Mutating a nanobody against a NadR/Ttd14 AAA domain-containing protein

The target is a NadR/Ttd14 AAA domain-containing protein from Chloroflexota: MTNTPPTIAVVGPCASGKSTLIEKLKKRGYTAKHIAQEHSFVPDLWRKRAEPDVLIYLDVSFEESKQRQNISESPKSLYKNQIERLRHAREHADLFLNTTNLTPGEVFQQVQEYINQLKL

The starting nanobody, numbered sequentially like the target, is: QVQLVESGGGLVQAGGSLRLSCGASGTSSRIDFMGWYRQASGKQRELVASITYRGRINYADSVKGRFTISRDNAKNTVYLQMNSLKPEDTAVYYCKAIFVSGGTLLHYWGQGTQVTVSS

The predicted pose of the binder on its target:
């Protein structure tokens, strides 16, 4: 039996909270990876790059994404391109969590609760 | 209101088979996790098998090779095929579902179905 920690990959559009979640997970001893799927022309980069035990998709609305990035003007087409690049990951995620109305702490709490149920 | 309805439990002789089903109703949301847990008299509830929406499966060591979990995402239904049953498999079997609504994880349990394996 291997005692290798489970690998968690986090994907989502810009400003969905991926980096903050990953840092919180790492502080609790998880192996967590940020996969820049939203910028990739490879549909399943998350799988090829990480082969994760758990795939977490963090979503955010276009308007909230702009607000979090402190951008007043941004073409919605850039956001839509990110969403398209994320399509495969969205279809295969173990957890899909909309972060639009959640704090970073609430996101972490929901993710940790879910992971605990998987008995990894 | 989400409801989990288990079926397929009963009395069976050692070495026999049972197939459990659990259907989730009252939601159009995808269900991110479905699983079977069991609780034998005097013991804590334990995970038997789980399956995620993506199809990632885990089994308890005590059932590997004998039990098979599957799900039908279109029907929000999970199944547990239990083969080569032993008296130690006797327990109440509970279905569990986890999904996200409004940014919050929601946990639902079924009422349980008794499985009794006679020696």
């Amino acid at each position: 039996m291997t005692n290798t920690p489970p690998t968690i990959a986090v994907v989502g559009p810009c400003a969905s909270g991926k980096s903050t979640l990953i840092e919180k997970l790492k502080k609790r001893g998880y192996t967590a990876k940020h996969i820049a799927q939203e910028h990739s022309f490879v549909p399943d980069l998350w799988r090829k790059r990480a082969e994760p035990d758990v795939l977490i998709y963090l979503d955010v609305s276009f308007e909230e994404s702009k607000q979090r990035q402190n951008i007043s003007e941004s073409p919605k087409s850039l956001y839509k391109n990110q969403i398209e690049r994320l399509r495969h990951a969205r279809e295969h995620a173990d957890l899909f969590l909309n972060t639009t109305n959640l704090t970073p702490g609430e996101v972490f709490q929901q993710v940790q609760e879910y992971i605990n149920q998987l008995k990894l | 209101q989400v409801q989990l309805v288990e079926s397929g439990g009963g009395l069976v002789q050692a070495g026999g088979s049972l197939r459990l089903s659990c259907g989730a109703s009252g939601t159009s949301s995808r269900i991110d996790f479905m699983g079977w847990y069991r609780q034998a008299s005097g013991k804590q509830r334990e995970l038997v098998a789980s399956i995620t929406y993506r199809g990632r499966i885990n089994y308890a060591d005590s059932v590997k090779g004998r039990f098979t979990i599957s799900r039908d995402n279109a029907k929000n239904t999970v199944y547990l095929q239990m083969n080569s049953l032993k008296p130690e498999d006797t327990a109440v079997y509970y279905c569990k579902a986890i999904f996200v609504s409004g940014g919050t994880l929601l946990h639902y349990w079924g009422q349980g179905t008794q499985v009794t394996v006679s020696s």

Every structure and binding outcome here is a computed prediction, not a measurement.

Q: The template, meaning the best design so far, is initially the starting nanobody. Is the mutation D32M in its CDR1 predicted to improve, impair or maintain binding?

A: It is predicted to improve binding greatly. The binder's D32 offers only a backbone hydrogen bond to target Y114. Methionine keeps this and packs against target D94, L95, F96 and Y114, a largely hydrophobic patch that probably suits it better than a carboxylate. This mutant becomes the template.

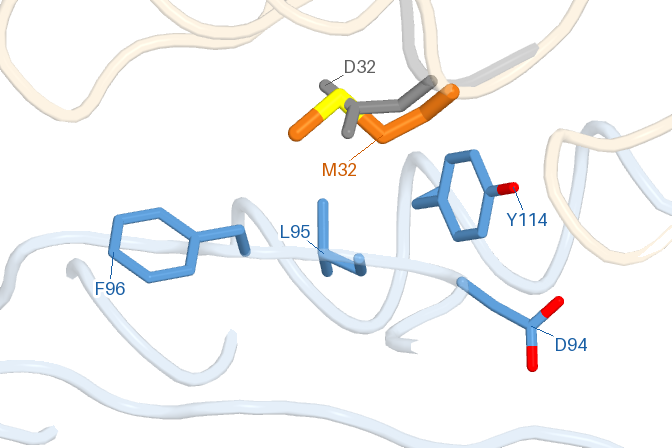
D32M beside target D94, L95, F96 and Y114, with the old side chain gray, the new one orange and target residues blue. Dashes in these pictures mark polar contacts in a single prediction; some don't hold up in repeat predictions, and the text doesn't count them.

Q: If we introduce R54M in CDR2, should we expect the binder to improve?

A: No, expect a decline. Methionine still rests against target H92 and D94, but loses arginine's salt bridge to D94 and hydrogen bonds to the target backbone at P52 and D53. Packing alone seems insufficient, and the template keeps R54.

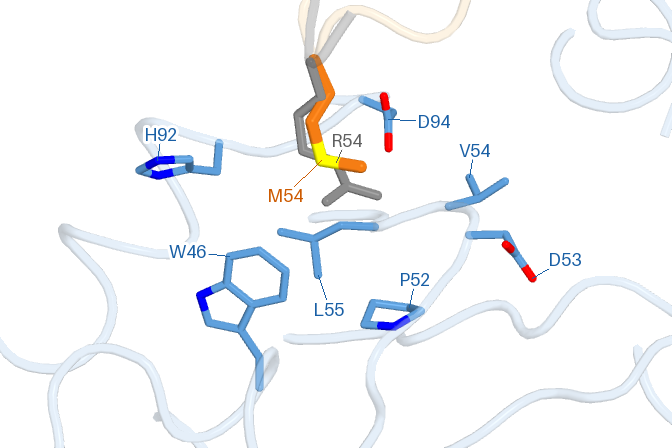
R54M near target P52, D53, H92 and D94.

Q: Is the CDR3 mutant L105T predicted to be a poorer binder than the template?

A: Yes, it is predicted to be far poorer. Leucine lies against E113 and Y114 on a target helix. Threonine trades this for a side-chain hydrogen bond to target Q110, and binder H107 loses its bond to E113. The shorter, polar residue probably covers the helix poorly.

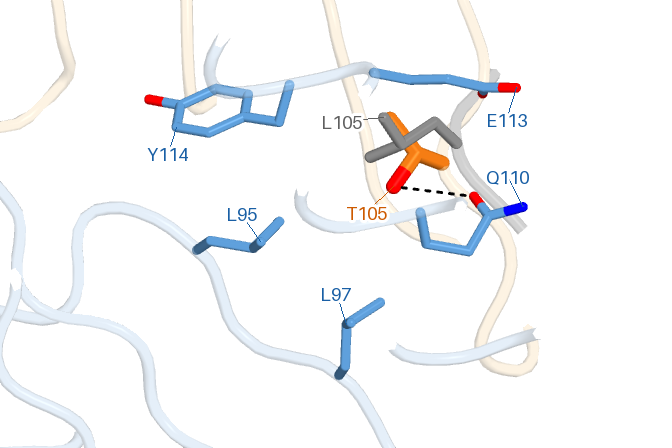
L105T near target Q110, E113 and Y114.

Q: Is V100T in CDR3 expected to improve, impair or maintain binding?

A: It is expected to improve binding. Valine only grazes the target strand from L95 to L97. Threonine, similar in size but bearing a hydroxyl, packs against F96 and hydrogen-bonds to its backbone. Binder G102 also gains a backbone-to-backbone bond with target N98, and binder I98 meets target Y114, suggesting a better-seated loop. V100T joins the template.

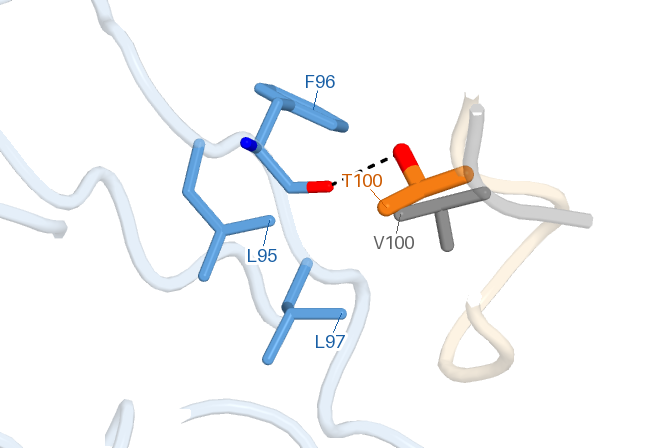
V100T beside target L95, F96 and L97.

Q: Should we expect L105E to improve the binder?

A: No, expect a steep decline. Glutamate keeps leucine's contact with target Y114 but places a negative charge near target E113, probably replacing nonpolar packing with repulsion. Binder G102 also loses its bond to target N98.

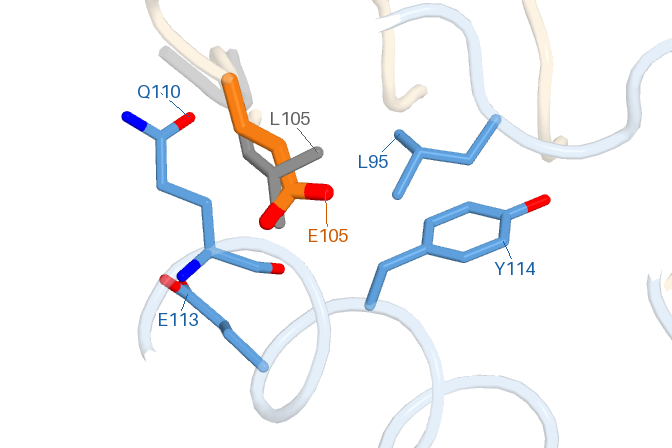
L105E near target Q110, E113 and Y114.

Q: Is the CDR3 mutant G103K modelled as a poorer binder than the template?

A: Yes, far poorer in the prediction. Glycine hardly contacts the target, whereas lysine reaches target N101 and L102 and bonds to target Q110 and the backbone of target T100. However, binder G102 loses its bond to target N98, so glycine may allow a loop shape worth more than these additions.

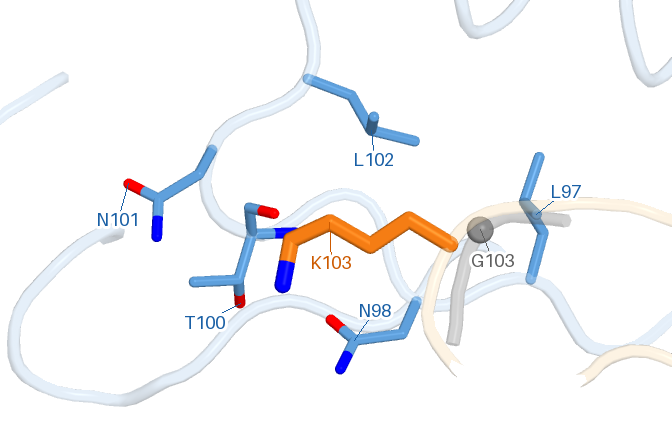
G103K near target N98, T100, N101 and L102.

Q: Is F33Y in CDR1 predicted to improve, impair or maintain binding?

A: It is predicted to leave binding about the same. Both rings sit against target Q117 and L118. Tyrosine adds a hydrogen bond to Q117 but gives up packing with target Y114, apparently an even trade. The template keeps F33.

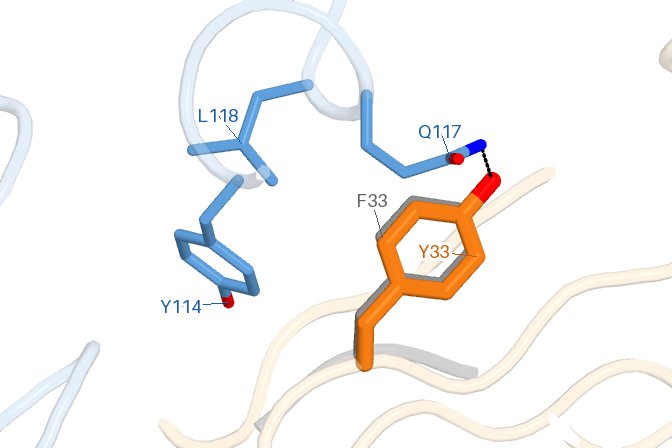
F33Y beside target Y114, Q117 and L118.

Q: If we introduce G103Y, should we expect improvement?

A: No, expect a decline. Tyrosine packs against target N98, N101 and L102 and hydrogen-bonds to N101, much more contact than glycine makes. Yet, as with lysine, binder G102 loses its backbone bond to N98, again suggesting that the loop favors glycine.

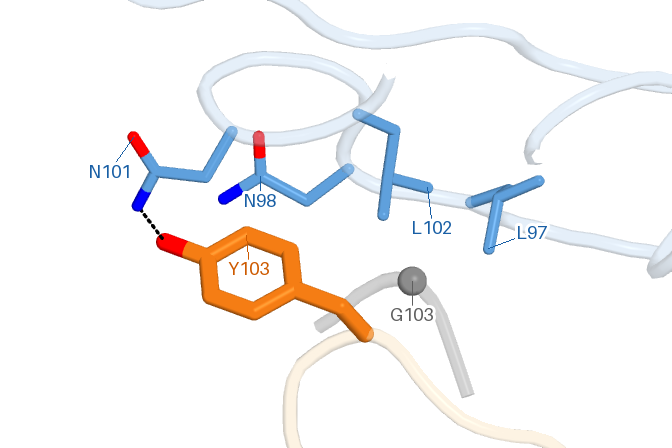
G103Y near target N98, N101 and L102.

Q: Is the CDR3 mutant K96S expected to be a poorer binder than the template?

A: Yes, it is modelled as much poorer. Lysine hydrogen-bonds to target Q117, while serine, probably too short, makes no lasting target contact. The bond between binder G102 and target N98 disappears too.

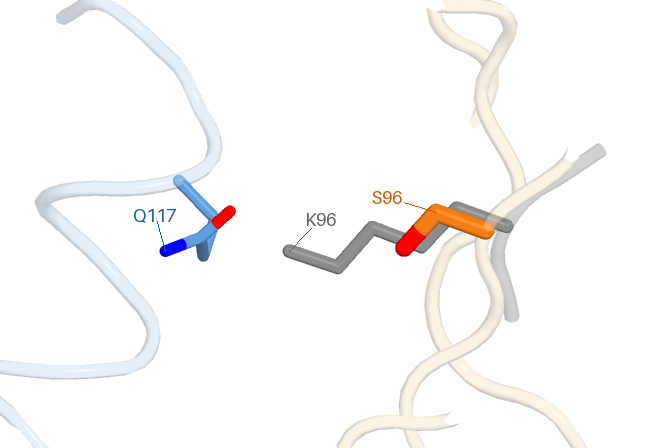
K96S with target Q117.

Q: Is T100R in the binder expected to improve, impair or maintain binding?

A: It is expected to impair binding severely. Arginine bonds to the target backbone at D94 instead of F96, and the binder shifts position, losing the bond from its M32 backbone to target Y114. The long side chain seems not to fit where threonine does.

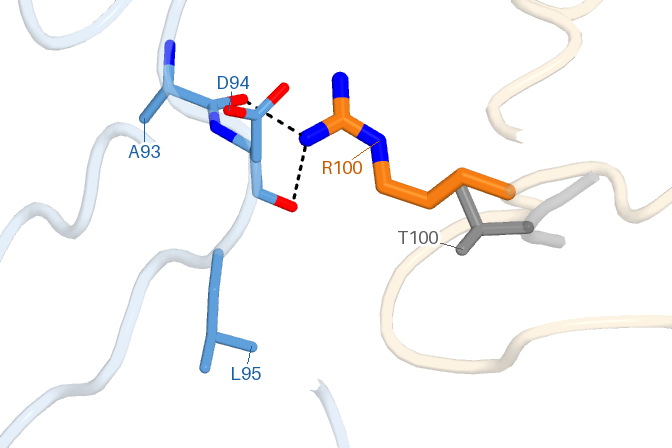
T100R near target A93, D94 and L95, with the old binder superimposed on the new pose.

Q: Should we expect I98W in CDR3 to improve the binder?

A: No, expect a large decline. Isoleucine touches target Y114 and Q117, while tryptophan touches E113 and Q117. Binder G102 and H107 lose their bonds to target N98 and E113, respectively, suggesting that the bulky ring disturbs its own loop.

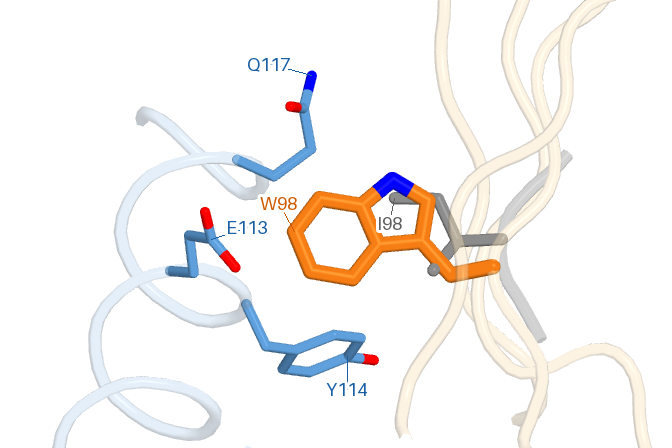
I98W beside target E113, Y114 and Q117.

Q: Is the CDR1 mutant R30K computed to be a poorer binder than the template?

A: No, it is predicted to be about equivalent. Lysine keeps arginine's hydrogen bonds to the target backbone at R90 and A93, though not its contacts with E91. Either long, positive donor appears adequate. The template keeps R30.

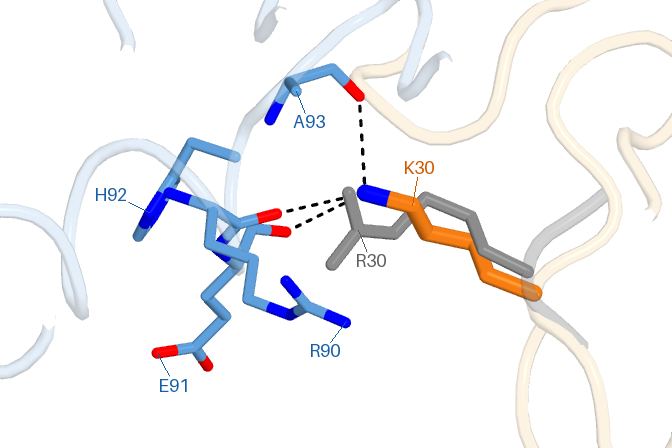
R30K near target R90, E91 and A93.

Q: Is R56F in CDR2 predicted to improve, impair or maintain binding?

A: It is predicted to improve binding. Arginine forms a salt bridge with target D53 and touches L120. Phenylalanine gives up the bridge but nestles among target P6, D53, L118 and L120, while binder T52 gains contacts with target D94 and L118. Covering this mostly nonpolar patch appears worth more than the charge pair. R56F joins the template.

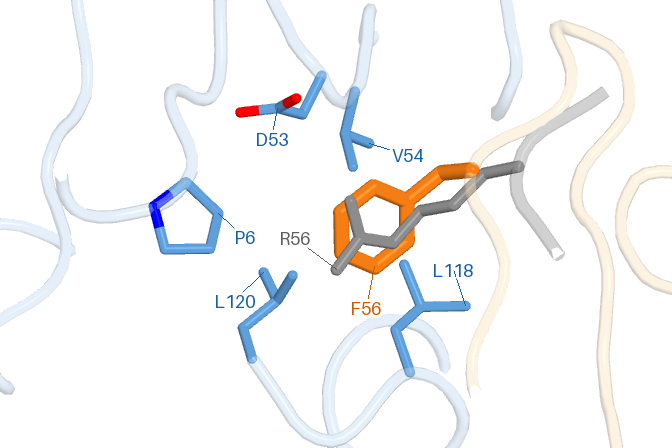
R56F among target P6, D53, L118 and L120.

Q: If we introduce T52R in CDR2, should we expect improvement?

A: No, expect a sharp decline. Arginine replaces threonine's hydrogen bond to target D94 with a salt bridge and reaches the target backbone at D53. But binder R54 loses its backbone bond to D94, and binder R30 loses hold of target E91. The larger residue may displace well-placed neighbors.

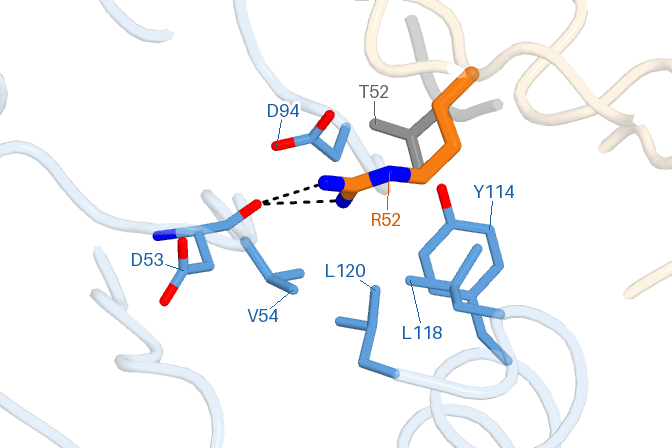
T52R near target D53, D94 and L118.

Q: Is the CDR2 mutant Y53R expected to be a poorer binder than the template?

A: Yes, it is predicted to be poorer. Tyrosine leans on target H92 and bonds through its backbone to target D94. Arginine merely brushes this region, and binder R30 loses contacts with target E91 and A93. The ring may help position both residues.

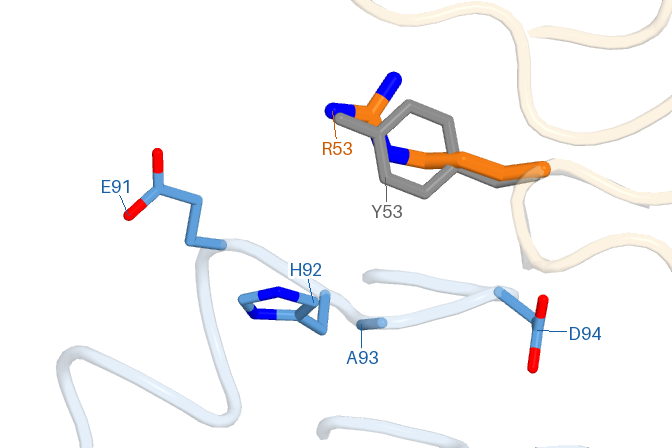
Y53R near target E91, H92, A93 and D94.

Q: Is L105F expected to improve, impair or maintain binding?

A: It is expected to impair binding greatly. The mutant cannot be placed reliably on the target, so its contacts cannot explain the result. A rigid ring may fit poorly where leucine meets target E113 and Y114.

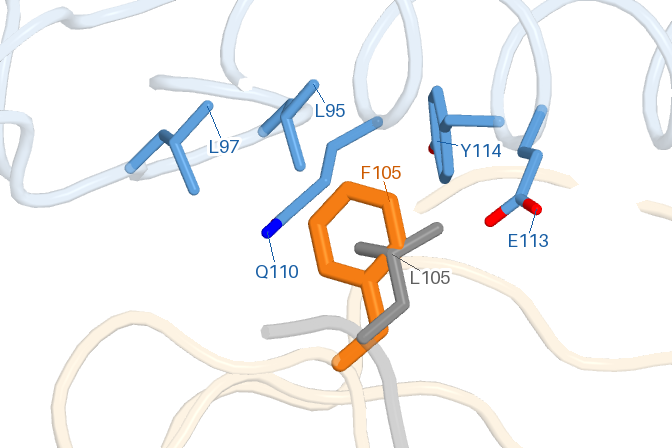
L105F with target Q110, E113 and Y114.

Q: Should we expect L105H to improve the binder?

A: No, expect a large decline. Again the modelled placement is too uncertain to show what replaces leucine's contacts. Together, the mutants at this position suggest that both leucine's shape and its nonpolar character matter.

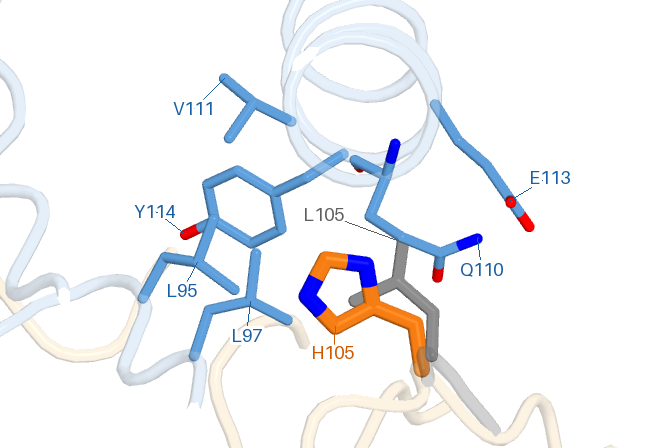
L105H overlaid on the template's pose, near target Q110, E113 and Y114.

Q: Is the CDR2 mutant S50E predicted to be a poorer binder than the template?

A: Yes, it is computed to be far poorer. Serine only skims target Q117, while glutamate bonds to the target backbone at K119. Meanwhile binder T52 loses its bond to target D94, and binder R30 its contacts with target E91. Accommodating a longer, charged residue may pull the interface out of alignment.

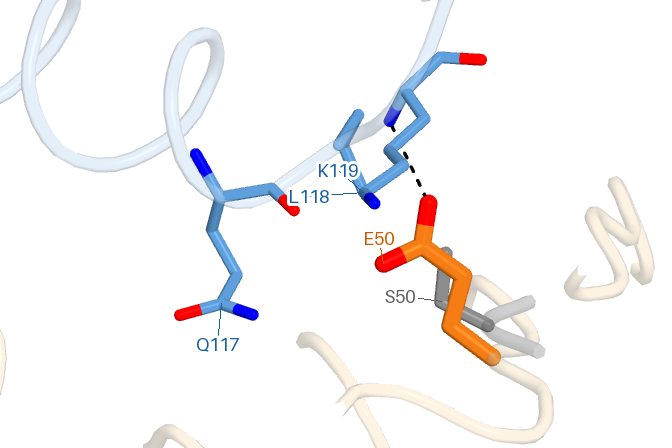
S50E near target Q117, L118 and K119.

The best design carries D32M+R56F+V100T, has a confidently modelled interface and is predicted to bind far better than the starting nanobody: QVQLVESGGGLVQAGGSLRLSCGASGTSSRIMFMGWYRQASGKQRELVASITYRGFINYADSVKGRFTISRDNAKNTVYLQMNSLKPEDTAVYYCKAIFTSGGTLLHYWGQGTQVTVSS

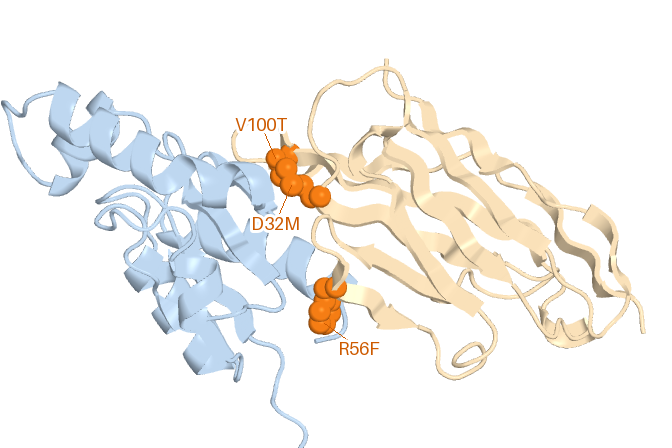
The final complex, with the target pale blue, the binder pale orange and the mutated side chains as orange spheres.

For this target, the predictions favor hydrophobic side chains on two patches: binder M32 against target L95, F96 and Y114, and binder F56 against target P6, L118 and L120. Along the target strand they favor a small hydroxyl-bearing residue at binder position 100 and glycine at 103, with binder G102 bonded to target N98. Against the target helix from Q110 to L118, they favor the binder's aliphatic L105 and I98, the long reach of K96, and phenylalanine or tyrosine at 33.

Around target R90 to D94, the predictions favor keeping the binder's compact T52, aromatic Y53 and positive R54, with arginine or lysine at 30. They argue against glutamate at binder positions 50 and 105, rings or threonine at 105, and bulky residues at 52, 98, 100 and 103, where new contacts come at the expense of existing ones.